# Antibody variants against the thioesterase YigI

The target is the medium/long-chain acyl-CoA thioesterase YigI, whose residues carry no prefix: MTIPSATLDLESARLVLAAQPFANLVGTEITGFGDGRATLIVPIRAEIGQQFGYVHGGALSYLADNTLTFAAGTVLGPNVLTVGFTITYLRPARGARLRAEAVVTGSTRRQAVVNCEIYAESDDAEPVLCALAQGTTRTVERDLRP

The starting antibody Fv has heavy (H:) and light (L:) chains, each numbered sequentially: VH: QVQLQESGPGLVKPSETLSLTCTVSGFSLSDHGIHWVRQAPGKGLEWLGVIHVGIGTHYNTPFTSRLTISVDTSKNQFSLKLSSVTAADTAVYYCARGLSNDENHWGQGTLVTVSS VL: EIVLTQSPDFQSVTPKEKVTITCRASQSVYKELHWYQQKPDQSPKLLIKHASELLSGIPSRFSGSGSGTDFTLTINSLEAEDAATYYCQQSTKFPPTFGQGTKLEIK

Every structure and outcome here reflects a computed prediction of the interface, not a laboratory measurement.

## H to V at position H:32, F to W at position L:94

We begin with two edits. H:H32 only grazes D9, while L:F94 rests against R14, L15 and A18. By the score, this variant is far inferior to the start. It has no reliable predicted placement. Tryptophan may be too bulky, but either edit could be responsible.

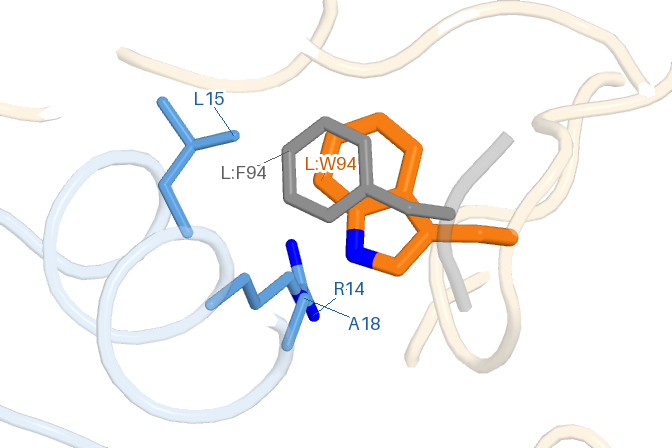
F to W at position L:94, with the old side chain gray, the new one orange, and target R14, L15 and A18 blue. Dashes in these pictures mark polar contacts in a single prediction; some don't hold up in repeat predictions, and the text doesn't count them.

## H to Y at position H:35, I to Q at position H:55

H:H35 hydrogen-bonds to E11, and H:I55 lies against S12, L15 and V16. Replacing both gives a far inferior score. The antibody's position becomes uncertain, perhaps because a polar anchor and a hydrophobic contact are disturbed together.

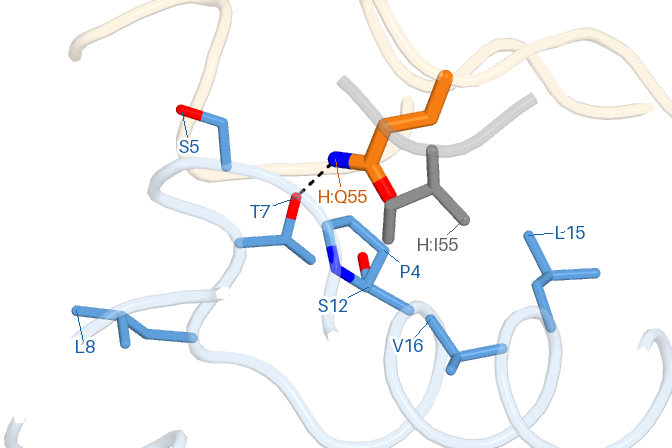
I to Q at position H:55, with target S12, L15 and V16.

## G to Y at position H:56

Next comes H:G56, which just brushes L15. Tyrosine here is far inferior by the score. No trustworthy arrangement emerges, so we can only guess that the loop needs glycine's flexibility or small size.

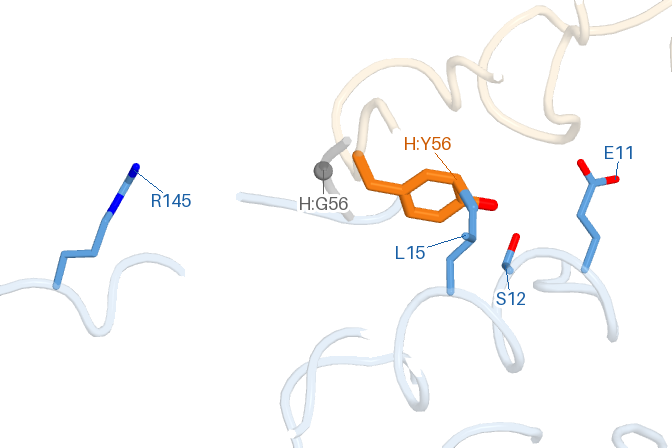
G to Y at position H:56, with target E11, S12 and L15.

## H to K at position H:35, I to Q at position H:55

We return to the histidine on E11 and the isoleucine on S12, L15 and V16. The score rates this variant far inferior, and its placement is unresolved. Lysine could in principle pair with E11, but it may fit poorly, or the glutamine may cost too much.

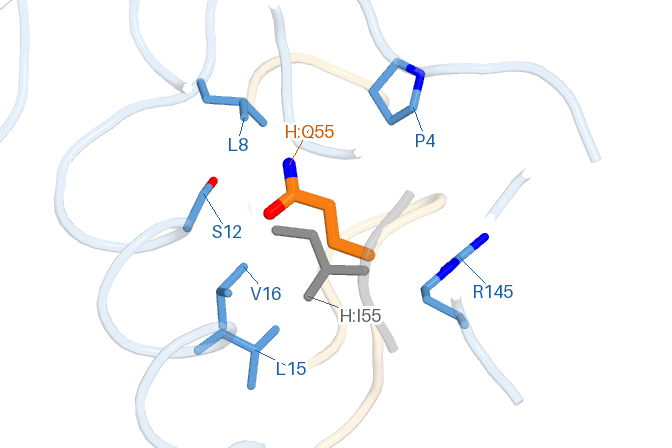
I to Q at position H:55, laid onto the earlier design's pose, with target S12, L15 and V16.

## N to Y at position H:101, F to Y at position L:94

Two tyrosines replace H:N101, which hydrogen-bonds to D9 and E11, and L:F94, beside R14, L15 and A18. The result is far inferior by the score. With no dependable complex to inspect, crowding near the acids or a buried hydroxyl remain only possibilities.

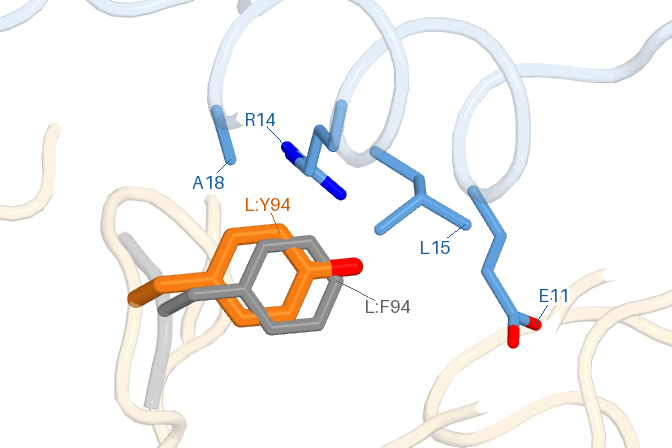
F to Y at position L:94, with target R14, L15 and A18.

## S to K at position H:30, E to R at position L:32

H:S30 has no lasting target contact, whereas L:E32 forms a salt bridge with R14. On score, the pair is far inferior. The prediction settles on no clear docking, plausibly because the new arginine would repel R14, though that edit is not tested alone.

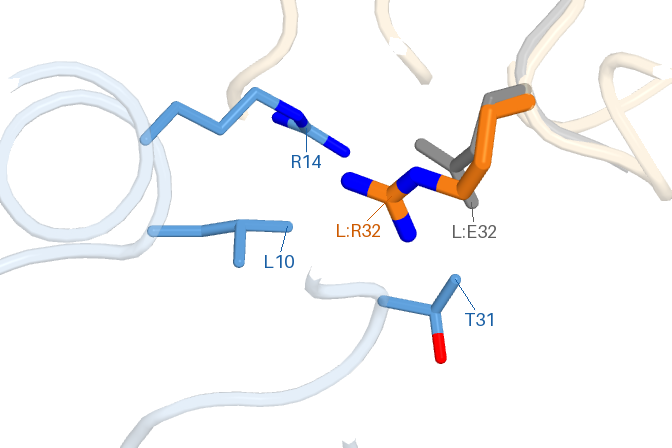
E to R at position L:32, with target L10, R14 and T31.

## H to Y at position H:58, F to H at position L:94

H:H58 skims L15 and A18, which L:F94 covers along with R14. This variant proves far inferior by the score. Its contacts cannot be read with confidence; a polar histidine at L:94 may suit that hydrophobic patch poorly.

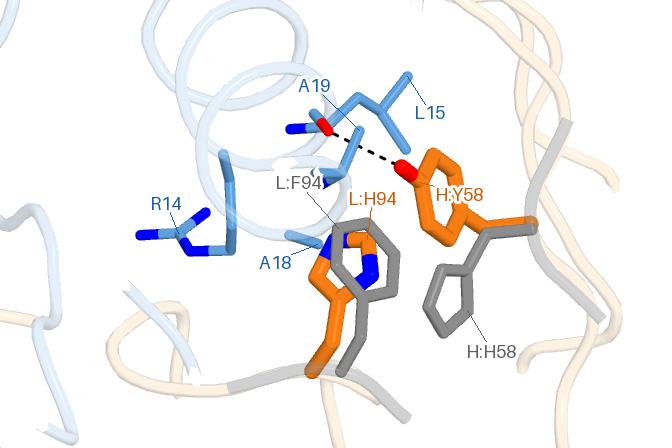
F to H at position L:94 and H to Y at position H:58, with target R14, L15 and A18.

## G to L at position H:33

The start is still the running best, and its H:G33 hardly reaches E11. Leucine is superior by the score, and we carry it forward. It nestles against E11, S12 and L15, probably filling space along the target helix, although H:H52 loses its hydrogen bond to S12.

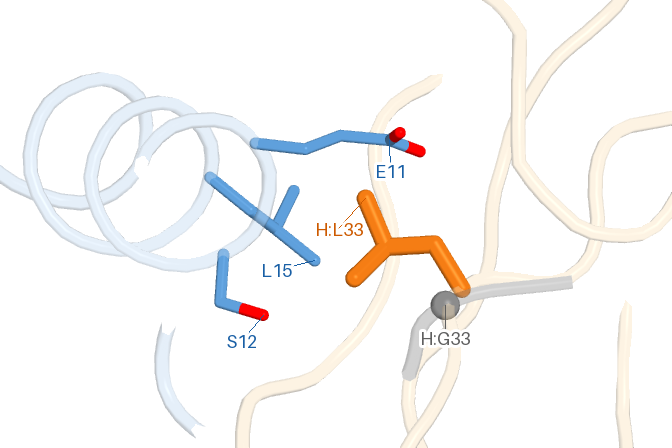
G to L at position H:33, with target E11, S12 and L15.

## L to Y at position H:33, G to Y at position H:98

Now tyrosines replace that leucine, on E11, S12 and L15, and H:G98, which grazes E11. The variant is inferior to the running best by the score. H:Y33 contacts E11 and hydrogen-bonds to its backbone, while H:Y98 leans on D9 and E11. H:S100 gains bonds to E11 as H:N101 loses one. Lost packing on S12 and L15 may outweigh the gains.

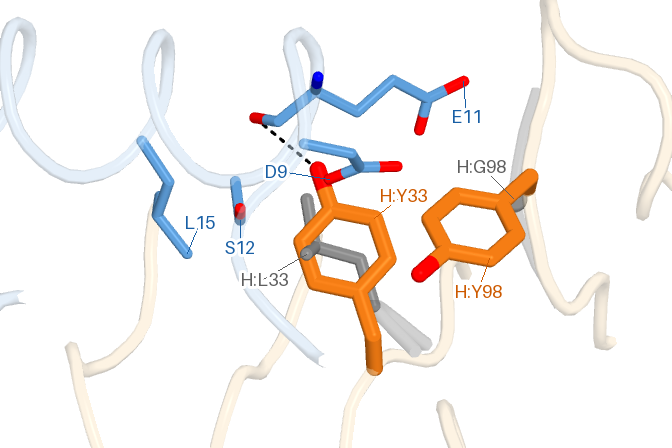
L to Y at position H:33 and G to Y at position H:98, with target D9, E11, S12 and L15.

## D to L at position H:31, H to F at position H:58

In the running best, H:D31 brushes T7, and H:H58 brushes L15 and A18. The score is essentially unchanged, so neither edit stays. Leucine settles against T7 and phenylalanine against A18, but H:N101 loses its bond to E11. Gains and losses may cancel.

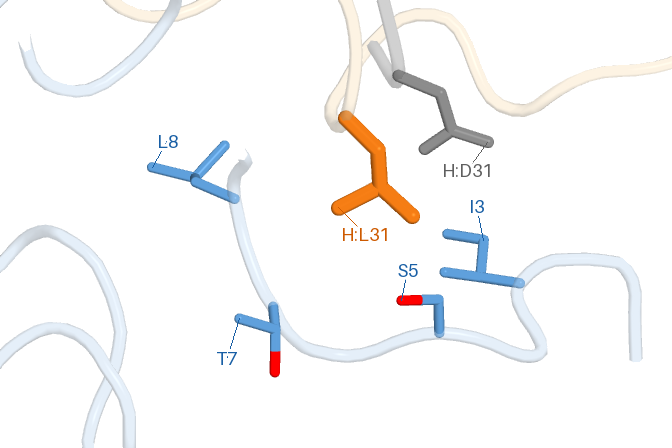
D to L at position H:31, with target S5, T7 and L8.

## L to P at position H:33

Proline replaces the leucine spanning E11, S12 and L15. The two are comparable by the score, and leucine remains. Proline keeps only the E11 contact and H:I55 leaves S12, while a new backbone hydrogen bond from H:S100 to E11 perhaps compensates.

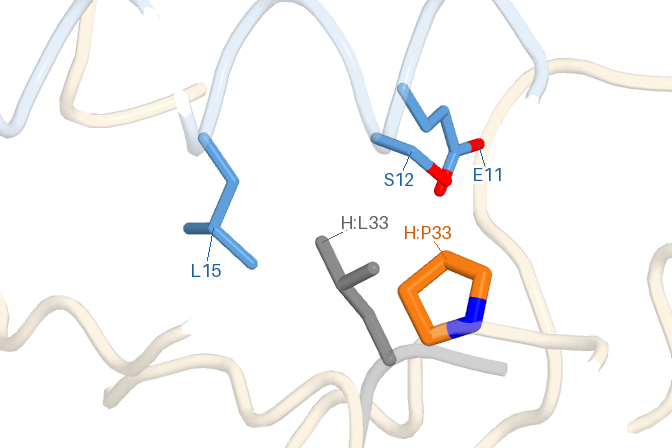
L to P at position H:33, with target E11, S12 and L15.

## D to Q at position H:31, S to V at position L:91

H:D31 lightly meets T7, and L:S91 hydrogen-bonds to R14 through both backbone and side chain. This variant scores about level and is set aside. Glutamine rests on T7. Valine keeps the backbone bond and lies against R14, suggesting that the serine hydroxyl is dispensable.

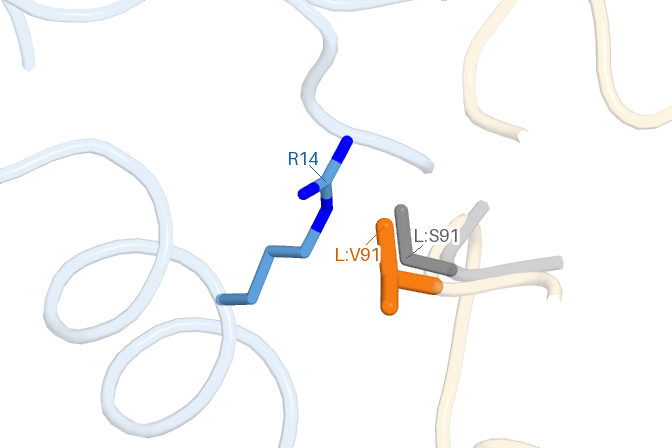
S to V at position L:91, with target R14.

## I to V at position H:34, E to K at position H:103

Neither H:I34 nor H:E103 touches the target consistently. The score finds this variant superior, making it the running best. Valine makes no steady contact, lysine only grazes D9, and H:N101 loses its bond to E11, so contacts do not explain the gain. A positive charge near acidic D9 may help, but the edits are not separated.

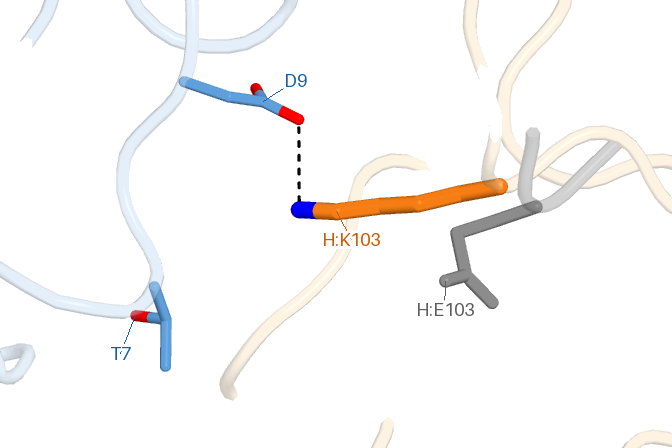
E to K at position H:103, with target T7 and D9.

## I to T at position H:55, F to M at position L:94

H:I55 covers S12, L15 and V16, and L:F94 covers R14, L15 and A18. Together the edits are inferior by the score. Threonine retains L15 and V16, and methionine retains L15 and A18. Giving up contact with S12 and R14 may be the cost.

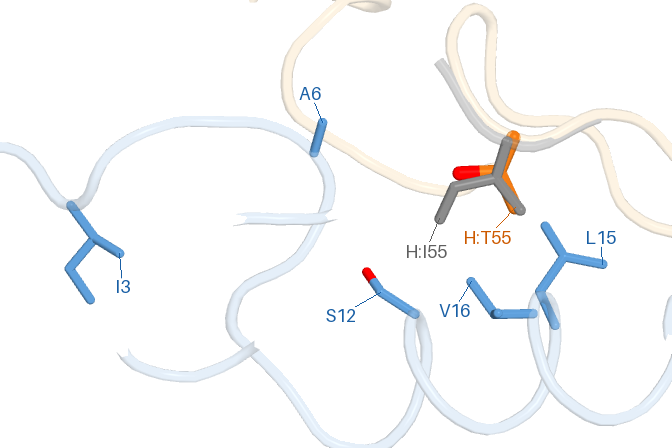
I to T at position H:55, with target S12, L15 and V16.

## F to L at position L:94

Here only the phenylalanine on R14, L15 and A18 changes. By the score it is roughly a tie, and phenylalanine stays. Leucine holds L15 and A18 without R14, which suggests that hydrophobic fit matters more than an aromatic ring.

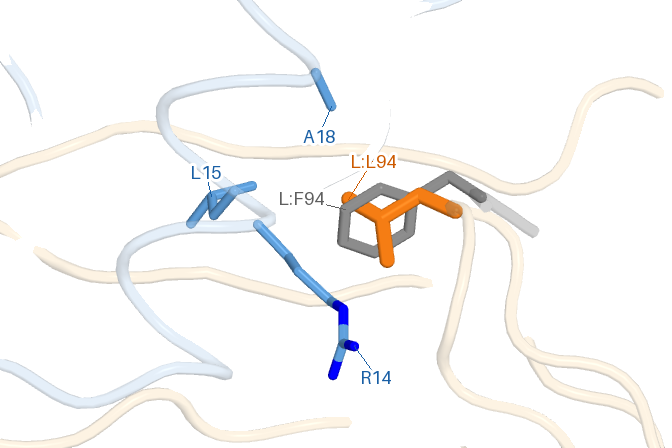
F to L at position L:94, with target R14, L15 and A18.

## L to P at position H:33, T to L at position L:92

H:L33 sits against E11, S12 and L15, while L:T92 scarcely reaches R14 and E29. This combination is superior by the score, and both edits are kept. Proline contacts E11, and L:L92 presses against E29. H:H52 regains its bond to S12, H:V50 meets L15, and H:I55 leaves S12, L15 and V16 for P78. Proline alone was neutral in an earlier background, so the gain may come from L:L92 or the combination.

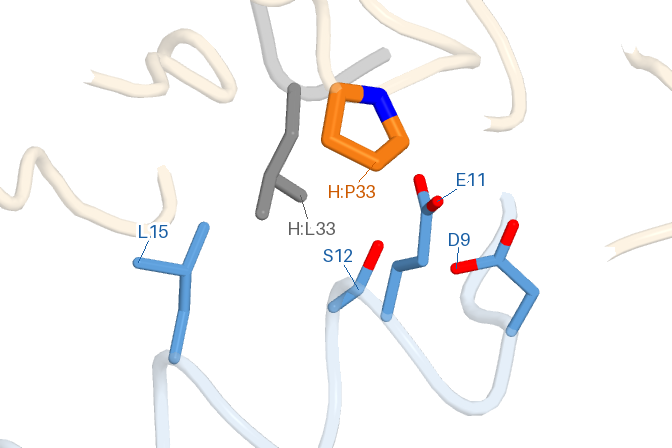
L to P at position H:33, with target D9, E11, S12 and L15.

## What YigI wants from a binder

That last variant is the overall best, far superior to the start by the score, with a confidently predicted interface. It carries H:P33, H:V34, H:K103 and L:L92: VH: QVQLQESGPGLVKPSETLSLTCTVSGFSLSDHPVHWVRQAPGKGLEWLGVIHVGIGTHYNTPFTSRLTISVDTSKNQFSLKLSSVTAADTAVYYCARGLSNDKNHWGQGTLVTVSS VL: EIVLTQSPDFQSVTPKEKVTITCRASQSVYKELHWYQQKPDQSPKLLIKHASELLSGIPSRFSGSGSGTDFTLTINSLEAEDAATYYCQQSLKFPPTFGQGTKLEIK

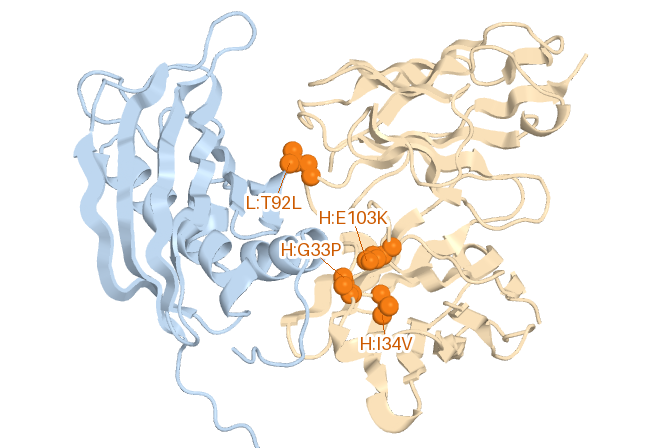
The final complex, with the target pale blue, the binder pale orange, and side chains that differ from the start as orange spheres.

The predictions favor a grip on the target helix bearing E11, R14 and L15. E11 takes hydrogen bonds from H:H35 and the backbones of H:L99 and H:S100, with proline or leucine at H:33 alongside, and S12 pairs with H:H52. R14 is met by the acid L:E32 and the backbone of L:91. L15 and A18 suit hydrophobic partners, notably phenylalanine or leucine at L:94. Beyond the helix, L:Y30, L:L92 and L:K93 give E29 a hydrogen bond, packing and a salt bridge, while nonpolar H:I55 rests on L8 and P78.

The predictions disfavor tyrosine at H:56. On the less certain evidence of paired edits, they also discourage replacing H:H35, reversing the charge at L:32, making H:55 polar, or putting a larger or more polar ring at L:94.